# Fitting a nanobody to ribosomal protein bS6

How can a binder cover greasy side chains while satisfying the charges and backbone groups between them? This site poses that problem with an isoleucine-rich strand and nearby glutamates and lysines. The target is small ribosomal subunit protein bS6 from Candidatus Acidulodesulfobacterales, possibly just one domain of it. All structures and binding effects here are computed, so experiments might show otherwise.

Target: MTKGGILKNNIFSDINHNFPRKYETVIIINPDLDDSQYNQFIEKIKGIIVKENAEIISISDWGLRKLSYEIKKISKGRYVVIHFLAKSNVVAELERNLRNIEDCLRYQTVLFTNDLESSKEEAVNV

Starting nanobody: EVQLVESGGGLVQPGGSLRLSCAASGSIYNVLTKAWYRQAPGKGRELVAGIDSNGITYYADSVKGRFTISRDNAKNTLYLQMNSLRPEDTAVYYCAFLIYRRSTGRYYRYWGQGTLVTVSS

In silico complex, binder last:
């Protein structure tokens, strides 16, 4: 087990450590953005996460999908899924910013509660 | 065991350029993100640039447009091209790999020893 220090690996624990955890944020984006506007939106999101010294594990564009319920009279949205490793304050800051972005139709962040078992689904490809 | 060795640091005048390299060796499987960090005297270590598992790059605002991160997976090498250098870029630059270990189910961040970049007239 590795503890502490710049050169030591972090070990996730429920009891005695405040370690970064893996989060997934799903973002539904205004489908009417052109490529340039979409890229600017994504760059803004990257910037928020990086400003808090968090690491981006993946950004995945799931494309246009039909919404089960209209948002601002829009029946489709562009889904982006972001996985990142961060402390909980980063989630609060990210969601605060997303709430204030007009082209962000919806967002939801999920903590992976089994960080010690995060590989249950076929251990990550890299 | 993972070893990261940075090189390419040095003294350069403002407006100049440097290219940092990070050679990785050892058990470098399941690398989720590769990144450069820096630490200026009296300050905390900050993220400069990274490449995610899909190859998407990200940058701190202070270096965006001036620095370019890249990788050569065949050589297990990470690069940072630094252009238009400023005195505030002076720091020790560290290479970092975030790795998932299936044997432990945990995420590990490995660091190099750092390479000093000094931007001074």
């Amino acid at each position: 087990m590795t503890k502490g220090g710049i050169l030591k690996n972090n070990i996730f624990s429920d009891i005695n450590h405040n370690f970064p955890r893996k989060y997934e944020t799903v973002i539904i984006i205004n489908p009417d953005l052109d490529d340039s506007q979409y890229n600017q939106f994504i760059e803004k999101i990257k910037g928020i996460i990086v400003k808090e010294n968090a690491e981006i594990i993946s950004i995945s564009d799931w494309g246009l999908r039909k919404l089960s319920y209209e948002i601002k009279k829009i029946s489709k949205g562009r889904y982006v899924v972001i996985h990142f490793l961060a402390k909980s304050n980063v989630v609060a800051e990210l969601e605060r910013n997303l709430r204030n972005i007009e082209d962000c139709l919806r967002y939801q962040t999920v903590l992976f509660t089994n960080d010690l078992e995060s590989s249950k689904e076929e251990a990550v490809n890299v | 065991e993972v070893q990261l060795v940075e090189s390419g640091g040095g003294l350069v005048q403002p407006g100049g350029s440097l290219r940092l390299s990070c050679a990785a060796s050892g058990s470098i499987y399941n690398v989720l993100t590769k990144a450069w960090y820096r630490q200026a005297p009296g300050k905390g270590r900050e993220l400069v640039a990274g490449i995610d598992s899909n190859g998407i790059t990200y940058y701190a605002d202070s270096v965006k447009g001036r620095f370019t991160i890249s990788r050569d997976n065949a050589k297990n090498t990470l690069y940072l091209q630094m252009n238009s250098l400023r005195p505030e870029d002076t720091a020790v630059y560290y290479c970092a790999f975030l790795i998932y270990r299936r044997s432990t189910g945990r995420y590990y961040r490995y660091w190099g020893q750092g390479t000093l970049v000094t931007v001074s007239s």

Residues are numbered sequentially along each chain, not by an antibody scheme. Every substitution is in the binder, and each mutant is built on and compared with the best design so far.

## Mutant 1: p.Tyr29Thr + p.Thr33Ser

In CDR1, Tyr29 has no lasting target contact, while Thr33 rests against target Glu55. With both substitutions, predicted affinity rises, and the pair is carried forward.

Thr29 remains uninvolved, and Ser33 only grazes target Glu55 and Ile56. The binder repositions, bringing its Leu98 against target Ile57. That added packing may help, but neither substitution can be credited alone.

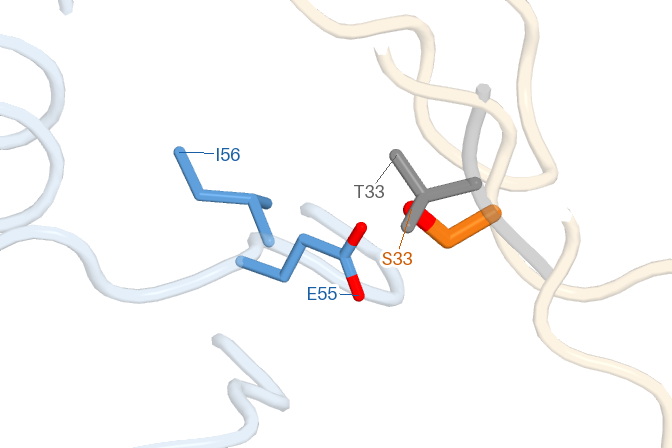
p.Thr33Ser beside target Glu55 and Ile56, with the old side chain gray, the new one orange and target residues blue. Each close-up shows one of several predicted models, with close polar atoms joined by dashes; some don't hold up in repeat predictions, and the text doesn't count them.

## Mutant 2: p.Tyr58Arg + p.Tyr107Arg

Tyr58 in CDR2 lies against target Lys46, Val50 and Ile56, hydrogen-bonding to the Ile56 backbone. Tyr107 in CDR3 contacts and hydrogen-bonds to target Lys22. This is likely a far poorer binder and is dropped.

No reliable complex emerges. Both substitutions trade a ring for a positive charge near a target lysine, so lost packing and repulsion are plausible causes.

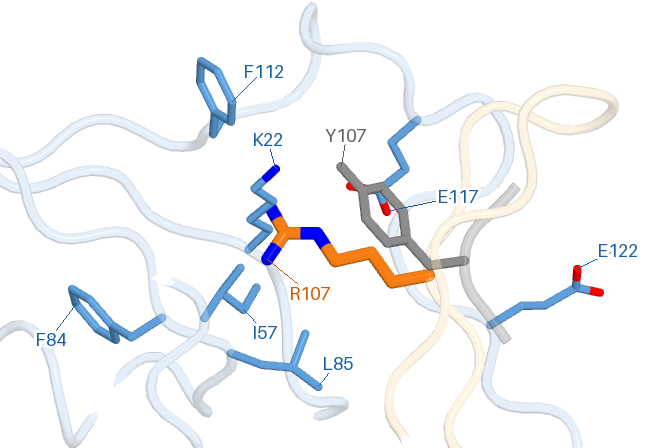
p.Tyr107Arg, overlaid on the earlier pose, near target Lys22, Leu85 and Glu117.

## Mutant 3: p.Tyr100Arg

Tyr100 in CDR3 leans on target Leu116 and hydrogen-bonds to its backbone. The predicted change in binding is negligible, and Tyr100 stays.

The pose adjusts, and Arg100 finds no regular partner, suggesting that the tyrosine's contacts are dispensable.

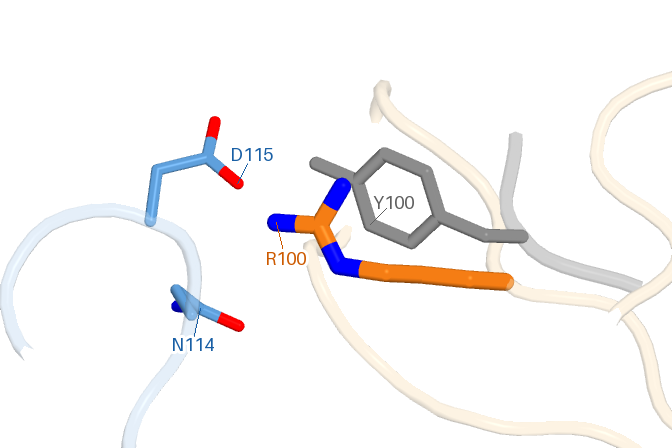
p.Tyr100Arg near target Asn114 and Asp115, with the old binder overlaid on the new pose.

## Mutant 4: p.Ser33Met + p.Tyr110Leu

Ser33 brushes target Glu55 and Ile56, while Tyr110 in CDR3 makes no persistent target contact. Carrying this pair, the binder is probably much weaker, so neither is kept.

Its placement becomes uncertain. Methionine may crowd the target strand, though losing Tyr110 could also disturb CDR3.

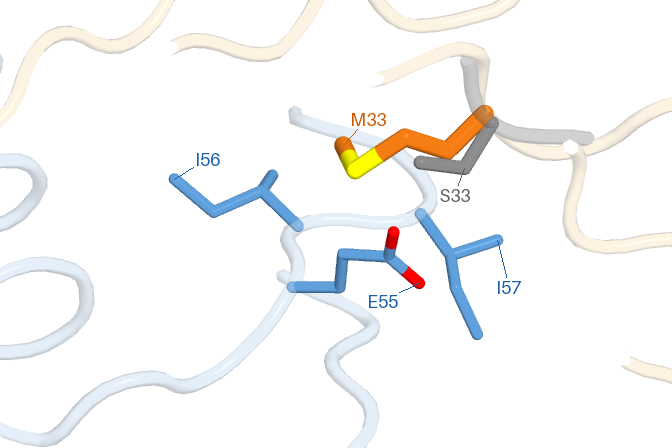
p.Ser33Met, overlaid on the earlier pose, beside target Glu55, Ile56 and Ile57.

## Mutant 5: p.Leu32Asn + p.Asp52Tyr

Leu32 in CDR1 covers target Ile57. Asp52 in CDR2 lies along target Ile56, Ile57 and Ser58 and hydrogen-bonds to the target's Ile59 backbone. Modelled affinity falls sharply, and the pair is discarded.

No dependable binding mode is found. Asparagine is a poor cover for isoleucine, and tyrosine may be too bulky so near the strand.

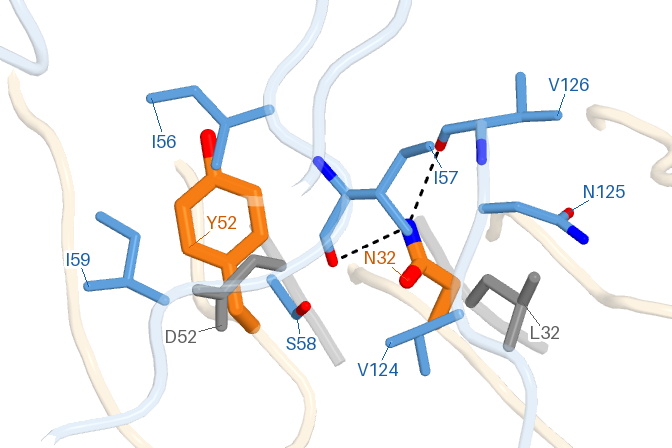
p.Leu32Asn + p.Asp52Tyr beside target Ile56, Ile57, Ser58 and Ile59.

## Mutant 6: p.Thr104Ser

Thr104 in CDR3 has no regular target partner. The mutant is likely on par with the best design so far and is not adopted.

Ser104 has no partner either. Elsewhere, binder Ser33 gains a hydrogen bond to target Glu55, while binder Tyr58 loses touch with target Lys46.

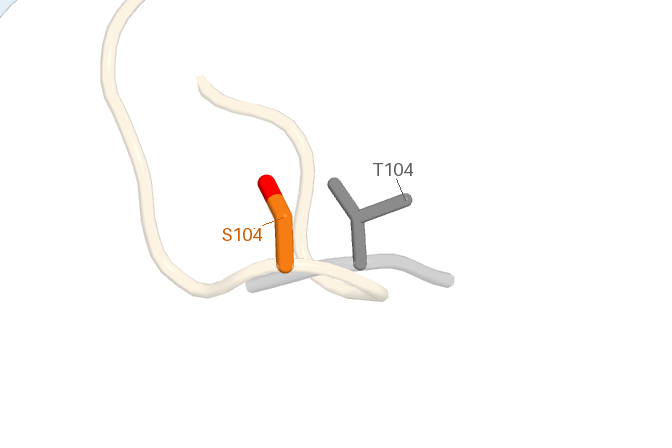
p.Thr104Ser, with the old binder overlaid on the new pose and no target residue close enough to draw.

## Mutant 7: p.Tyr59Leu + p.Tyr107Glu

Tyr59 in CDR2 skims target Val50, and Tyr107 engages target Lys22. The prediction is a large decrease in binding, so both tyrosines stay.

The complex cannot be modelled with confidence. Glutamate could in principle pair with lysine, but that may not replace a ring's packing; the loss of Tyr59 could also be responsible.

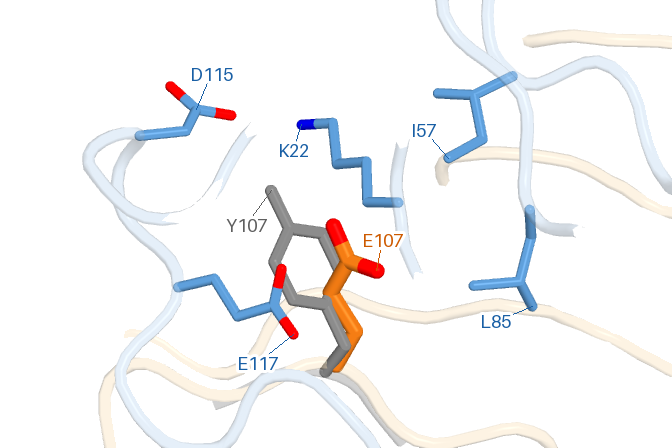
p.Tyr107Glu, overlaid on the earlier pose, near target Lys22, Asp115 and Glu117.

## Mutant 8: p.Tyr100Trp

Tyr100 contacts target Leu116 through packing and a backbone hydrogen bond. With tryptophan, the binder is probably no stronger or weaker, and the substitution is left out.

In an altered pose, Trp100 only grazes target Asp115. Since arginine is tolerated too, this position seems to contribute little.

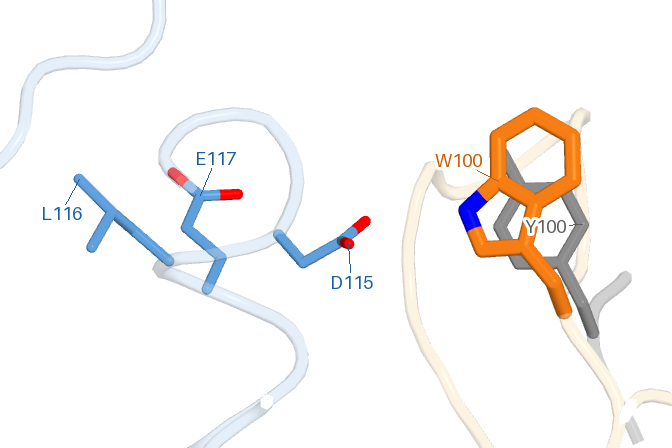
p.Tyr100Trp near target Asp115, Leu116 and Glu117.

## Mutant 9: p.Asp52Thr

Asp52 sits against target Ile56, Ile57 and Ser58, with a hydrogen bond to the target's Ile59 backbone. With threonine introduced, computed affinity rises, giving a new best design so far.

Thr52 keeps the packing but loses that bond. The binder shifts, and its Ser33 hydrogen-bonds to target Glu55, although that bond brings no net gain in mutant 6. More likely, a small neutral side chain is easier to bury beside isoleucines than a carboxylate, which is costly to strip of water.

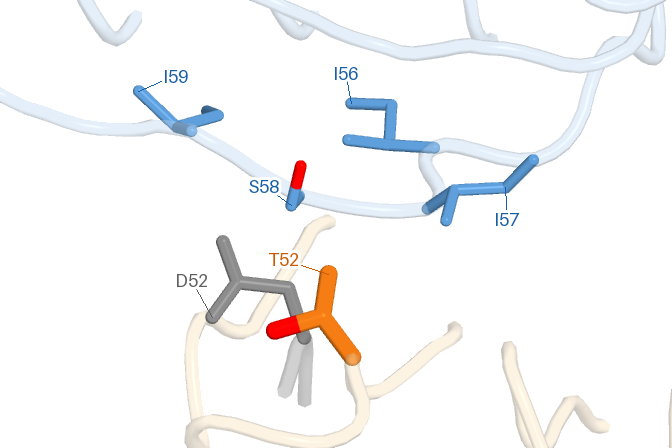
p.Asp52Thr against target Ile56, Ile57, Ser58 and Ile59.

## Mutant 10: p.Leu32Ile + p.Asn54Ile

Leu32 rests on target Ile57, and Asn54 in CDR2 lightly touches target Ile59. The mutant is likely a much poorer binder and is set aside.

Ile32 still meets target Ile57, but Ile54 makes no lasting contact. As the pose changes, binder Tyr58 loses its packing on target Lys46 and its bond to the target's Ile56 backbone, and binder Leu98 leaves target Ile57. Branching close to the backbone may reshape either loop.

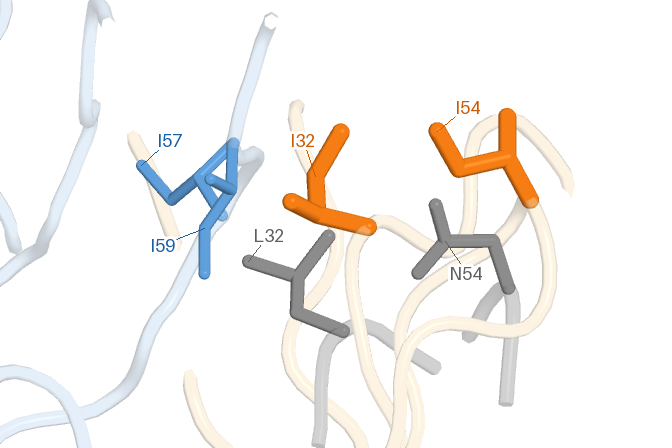
p.Leu32Ile + p.Asn54Ile beside target Ile57 and Ile59.

## Mutant 11: p.Leu98Lys

Leu98 in CDR3 nestles against target Ile57 and Leu85. Predicted binding drops steeply, so leucine is retained.

The binder moves, and Lys98 touches only target Leu85. Placing a charge against this hydrophobic patch probably costs more than lysine's hydrocarbon stem repays.

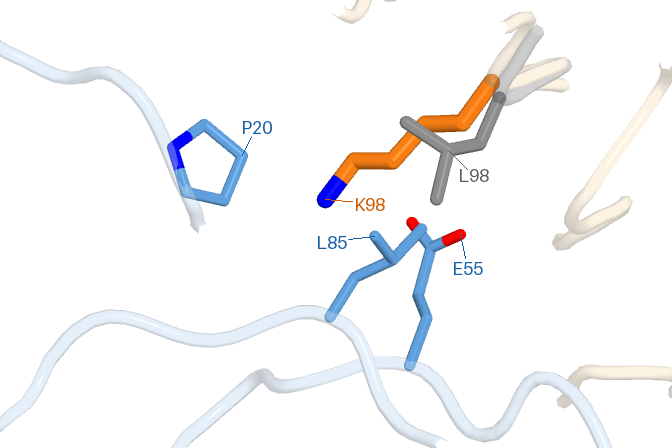
p.Leu98Lys near target Pro20, Glu55 and Leu85, with the old binder overlaid on the new pose.

## Mutant 12: p.Ser33Thr

Ser33 now hydrogen-bonds to target Glu55. With the original threonine restored, binding is probably unchanged, and serine stays.

Thr33 presses on target Glu55 and hydrogen-bonds to the target's Ile56 backbone, while the shifted binder's Tyr58 leaves target Lys46. Either small hydroxyl residue appears to serve, which cautions against crediting serine for mutant 1.

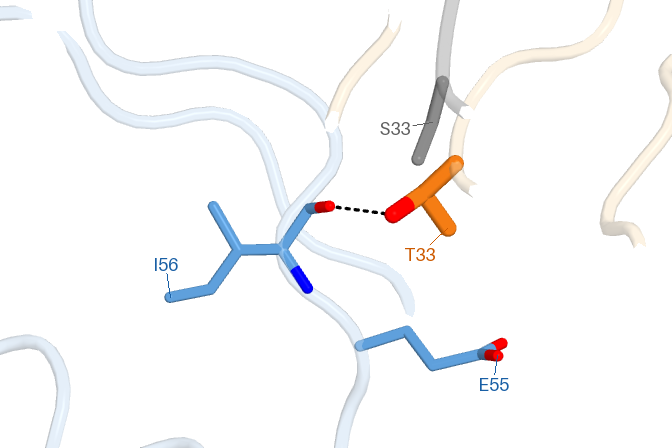
p.Ser33Thr beside target Glu55 and Ile56.

## Mutant 13: p.Ser33Tyr + p.Tyr107Thr

Ser33 bonds to target Glu55, while Tyr107 lies against target Lys22 and Ser118. With these substitutions, expected affinity plunges, and both are rejected.

No trustworthy pose results. The pair may add too much bulk beside the strand while removing useful surface from CDR3.

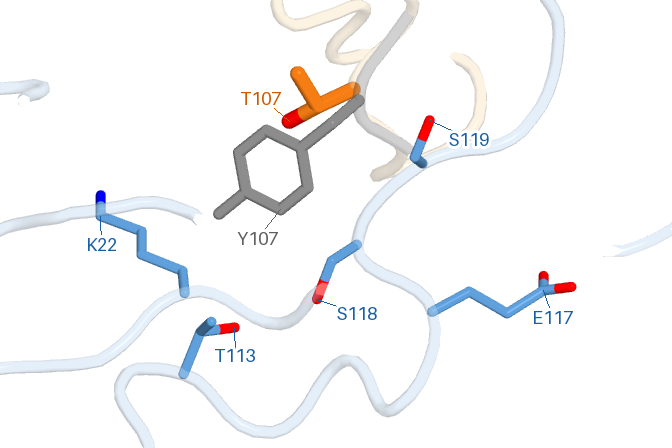
p.Tyr107Thr, overlaid on the earlier pose, near target Lys22, Glu117 and Ser118.

## Mutant 14: p.Ser33Asn + p.Arg109Tyr

Both old residues engage target Glu55: Ser33 by a hydrogen bond, and Arg109 in CDR3 by a salt bridge. Arg109 also pairs with target Glu122. This is likely a far weaker binder and goes no further.

Asn33 hydrogen-bonds to target Glu55 and the Ile56 backbone, but Tyr109 merely brushes target Glu55 and Leu85. In the rearranged complex, binder Tyr58 bonds to target Glu55 and binder Arg102 reaches target Glu122, while binder Leu32, Tyr37 and Leu47 lose packing. The missing salt bridges are the likeliest cause, though their effect is not isolated.

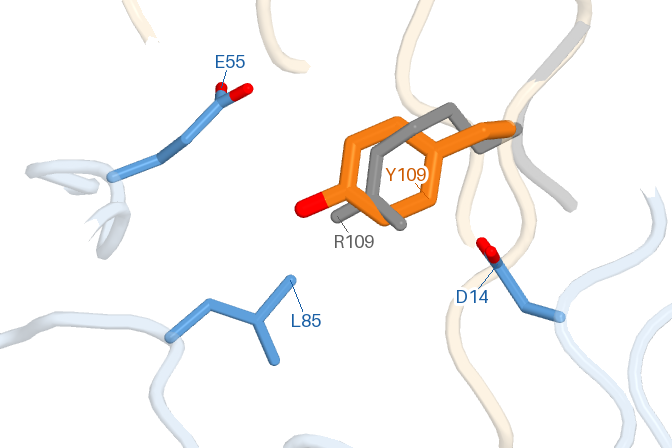
p.Arg109Tyr near target Glu55 and Leu85, with the old binder overlaid on the new pose.

## Mutant 15: p.Thr57Ser + p.Leu98Trp

Thr57 in CDR2 hydrogen-bonds through its backbone to target Lys46, and Leu98 contacts target Ile57 and Leu85. The prediction is an increase in binding, and both substitutions are carried forward.

Ser57 preserves the backbone bond. Trp98 gives up target Ile57 but spans target Pro20 and Leu85. The binder resettles, adding packing from its Ala35 to target Glu55 and its Asn54 to target Ser58. A broad ring plausibly suits this nonpolar patch, though serine may share the credit.

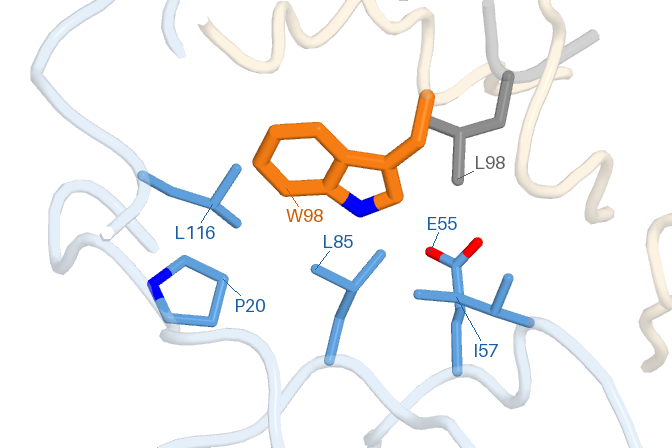
p.Leu98Trp among target Pro20, Glu55, Ile57 and Leu85.

## Mutant 16: p.Ser33Met + p.Tyr59Trp

Ser33 hydrogen-bonds to target Glu55, and Tyr59 has only slight contact with target Val50. Carrying both substitutions, the binder is probably far weaker, so they are abandoned.

The predicted arrangement is unreliable. Methionine cannot supply serine's hydroxyl, and either larger residue might obstruct docking.

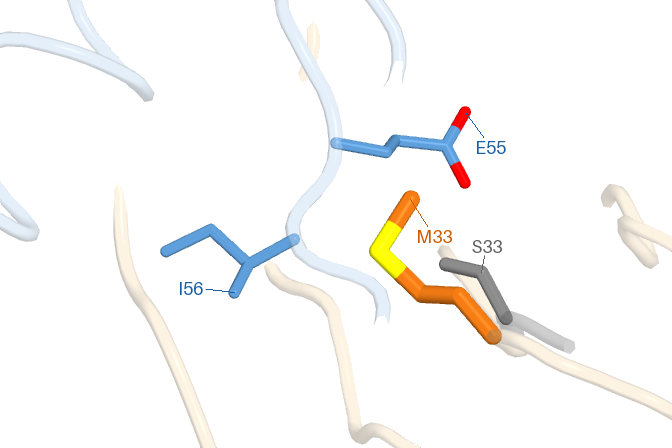
p.Ser33Met, overlaid on the earlier pose, beside target Glu55 and Ile56.

## Mutant 17: p.Ser33Met + p.Tyr107Phe

Ser33 bonds to target Glu55, and Tyr107 rests on target Lys22. Modelled affinity falls markedly, and the pair is not kept.

Again, the binder has no well-defined position. Phenylalanine preserves the ring, and methionine at 33 has now fared badly with three different partners, making it the main suspect, although it is never tested alone.

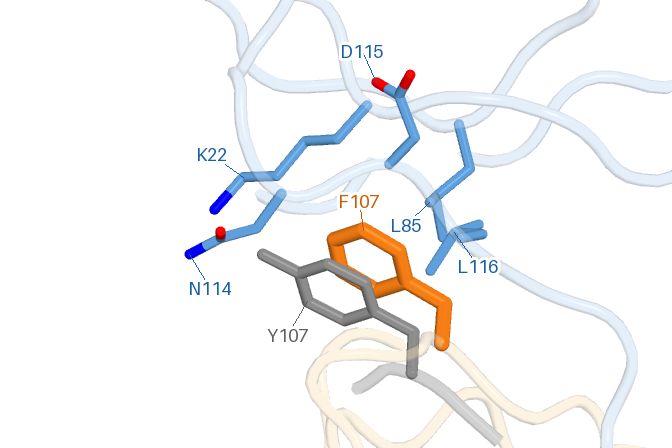
p.Tyr107Phe, overlaid on the earlier pose, near target Lys22, Leu85 and Leu116.

## What this target wants from a binder

The best design overall is mutant 15, carrying p.Tyr29Thr + p.Thr33Ser + p.Asp52Thr + p.Thr57Ser + p.Leu98Trp. Its interface is modelled with confidence, and it is predicted to bind far better than the starting nanobody.

Final nanobody: EVQLVESGGGLVQPGGSLRLSCAASGSITNVLSKAWYRQAPGKGRELVAGITSNGISYYADSVKGRFTISRDNAKNTLYLQMNSLRPEDTAVYYCAFWIYRRSTGRYYRYWGQGTLVTVSS

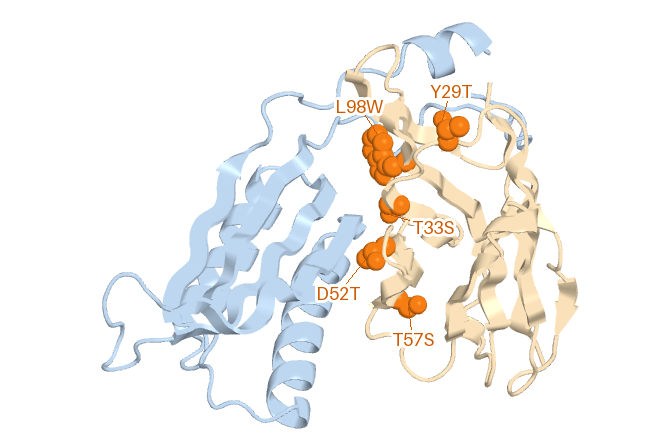
The final complex, with the target pale blue, the binder pale orange and side chains that differ from the start as orange spheres.

The predictions favor a close fit along the target strand from Glu55 to Ile59. Binder Ser53 pairs backbone to backbone with target Ile57, binder Leu32 covers that isoleucine, and binder position 52 does better with small, neutral threonine than with aspartate. Target Glu55 is met by a small hydroxyl residue at binder position 33, a hydrogen bond from framework Tyr37 and a salt bridge from binder Arg109.

Around this core, the predictions favor a large hydrophobic residue at binder position 98, facing target Pro20 and Leu85. Binder Tyr58 covers target Lys46, Val50 and Ile56, and binder Tyr107 rests on target Lys22; both are prudent to keep, though neither is replaced alone. Framework Leu47 adds packing on target Val50, and framework Lys64 pairs with target Glu43. Binder positions 100 and 104 tolerate the changes tried.

The clearest thing to avoid is a charge at binder position 98. On the less certain evidence of paired substitutions, the predictions also disfavor bulk at 33 or 52, isoleucines at 32 and 54 together, and the loss of Arg109.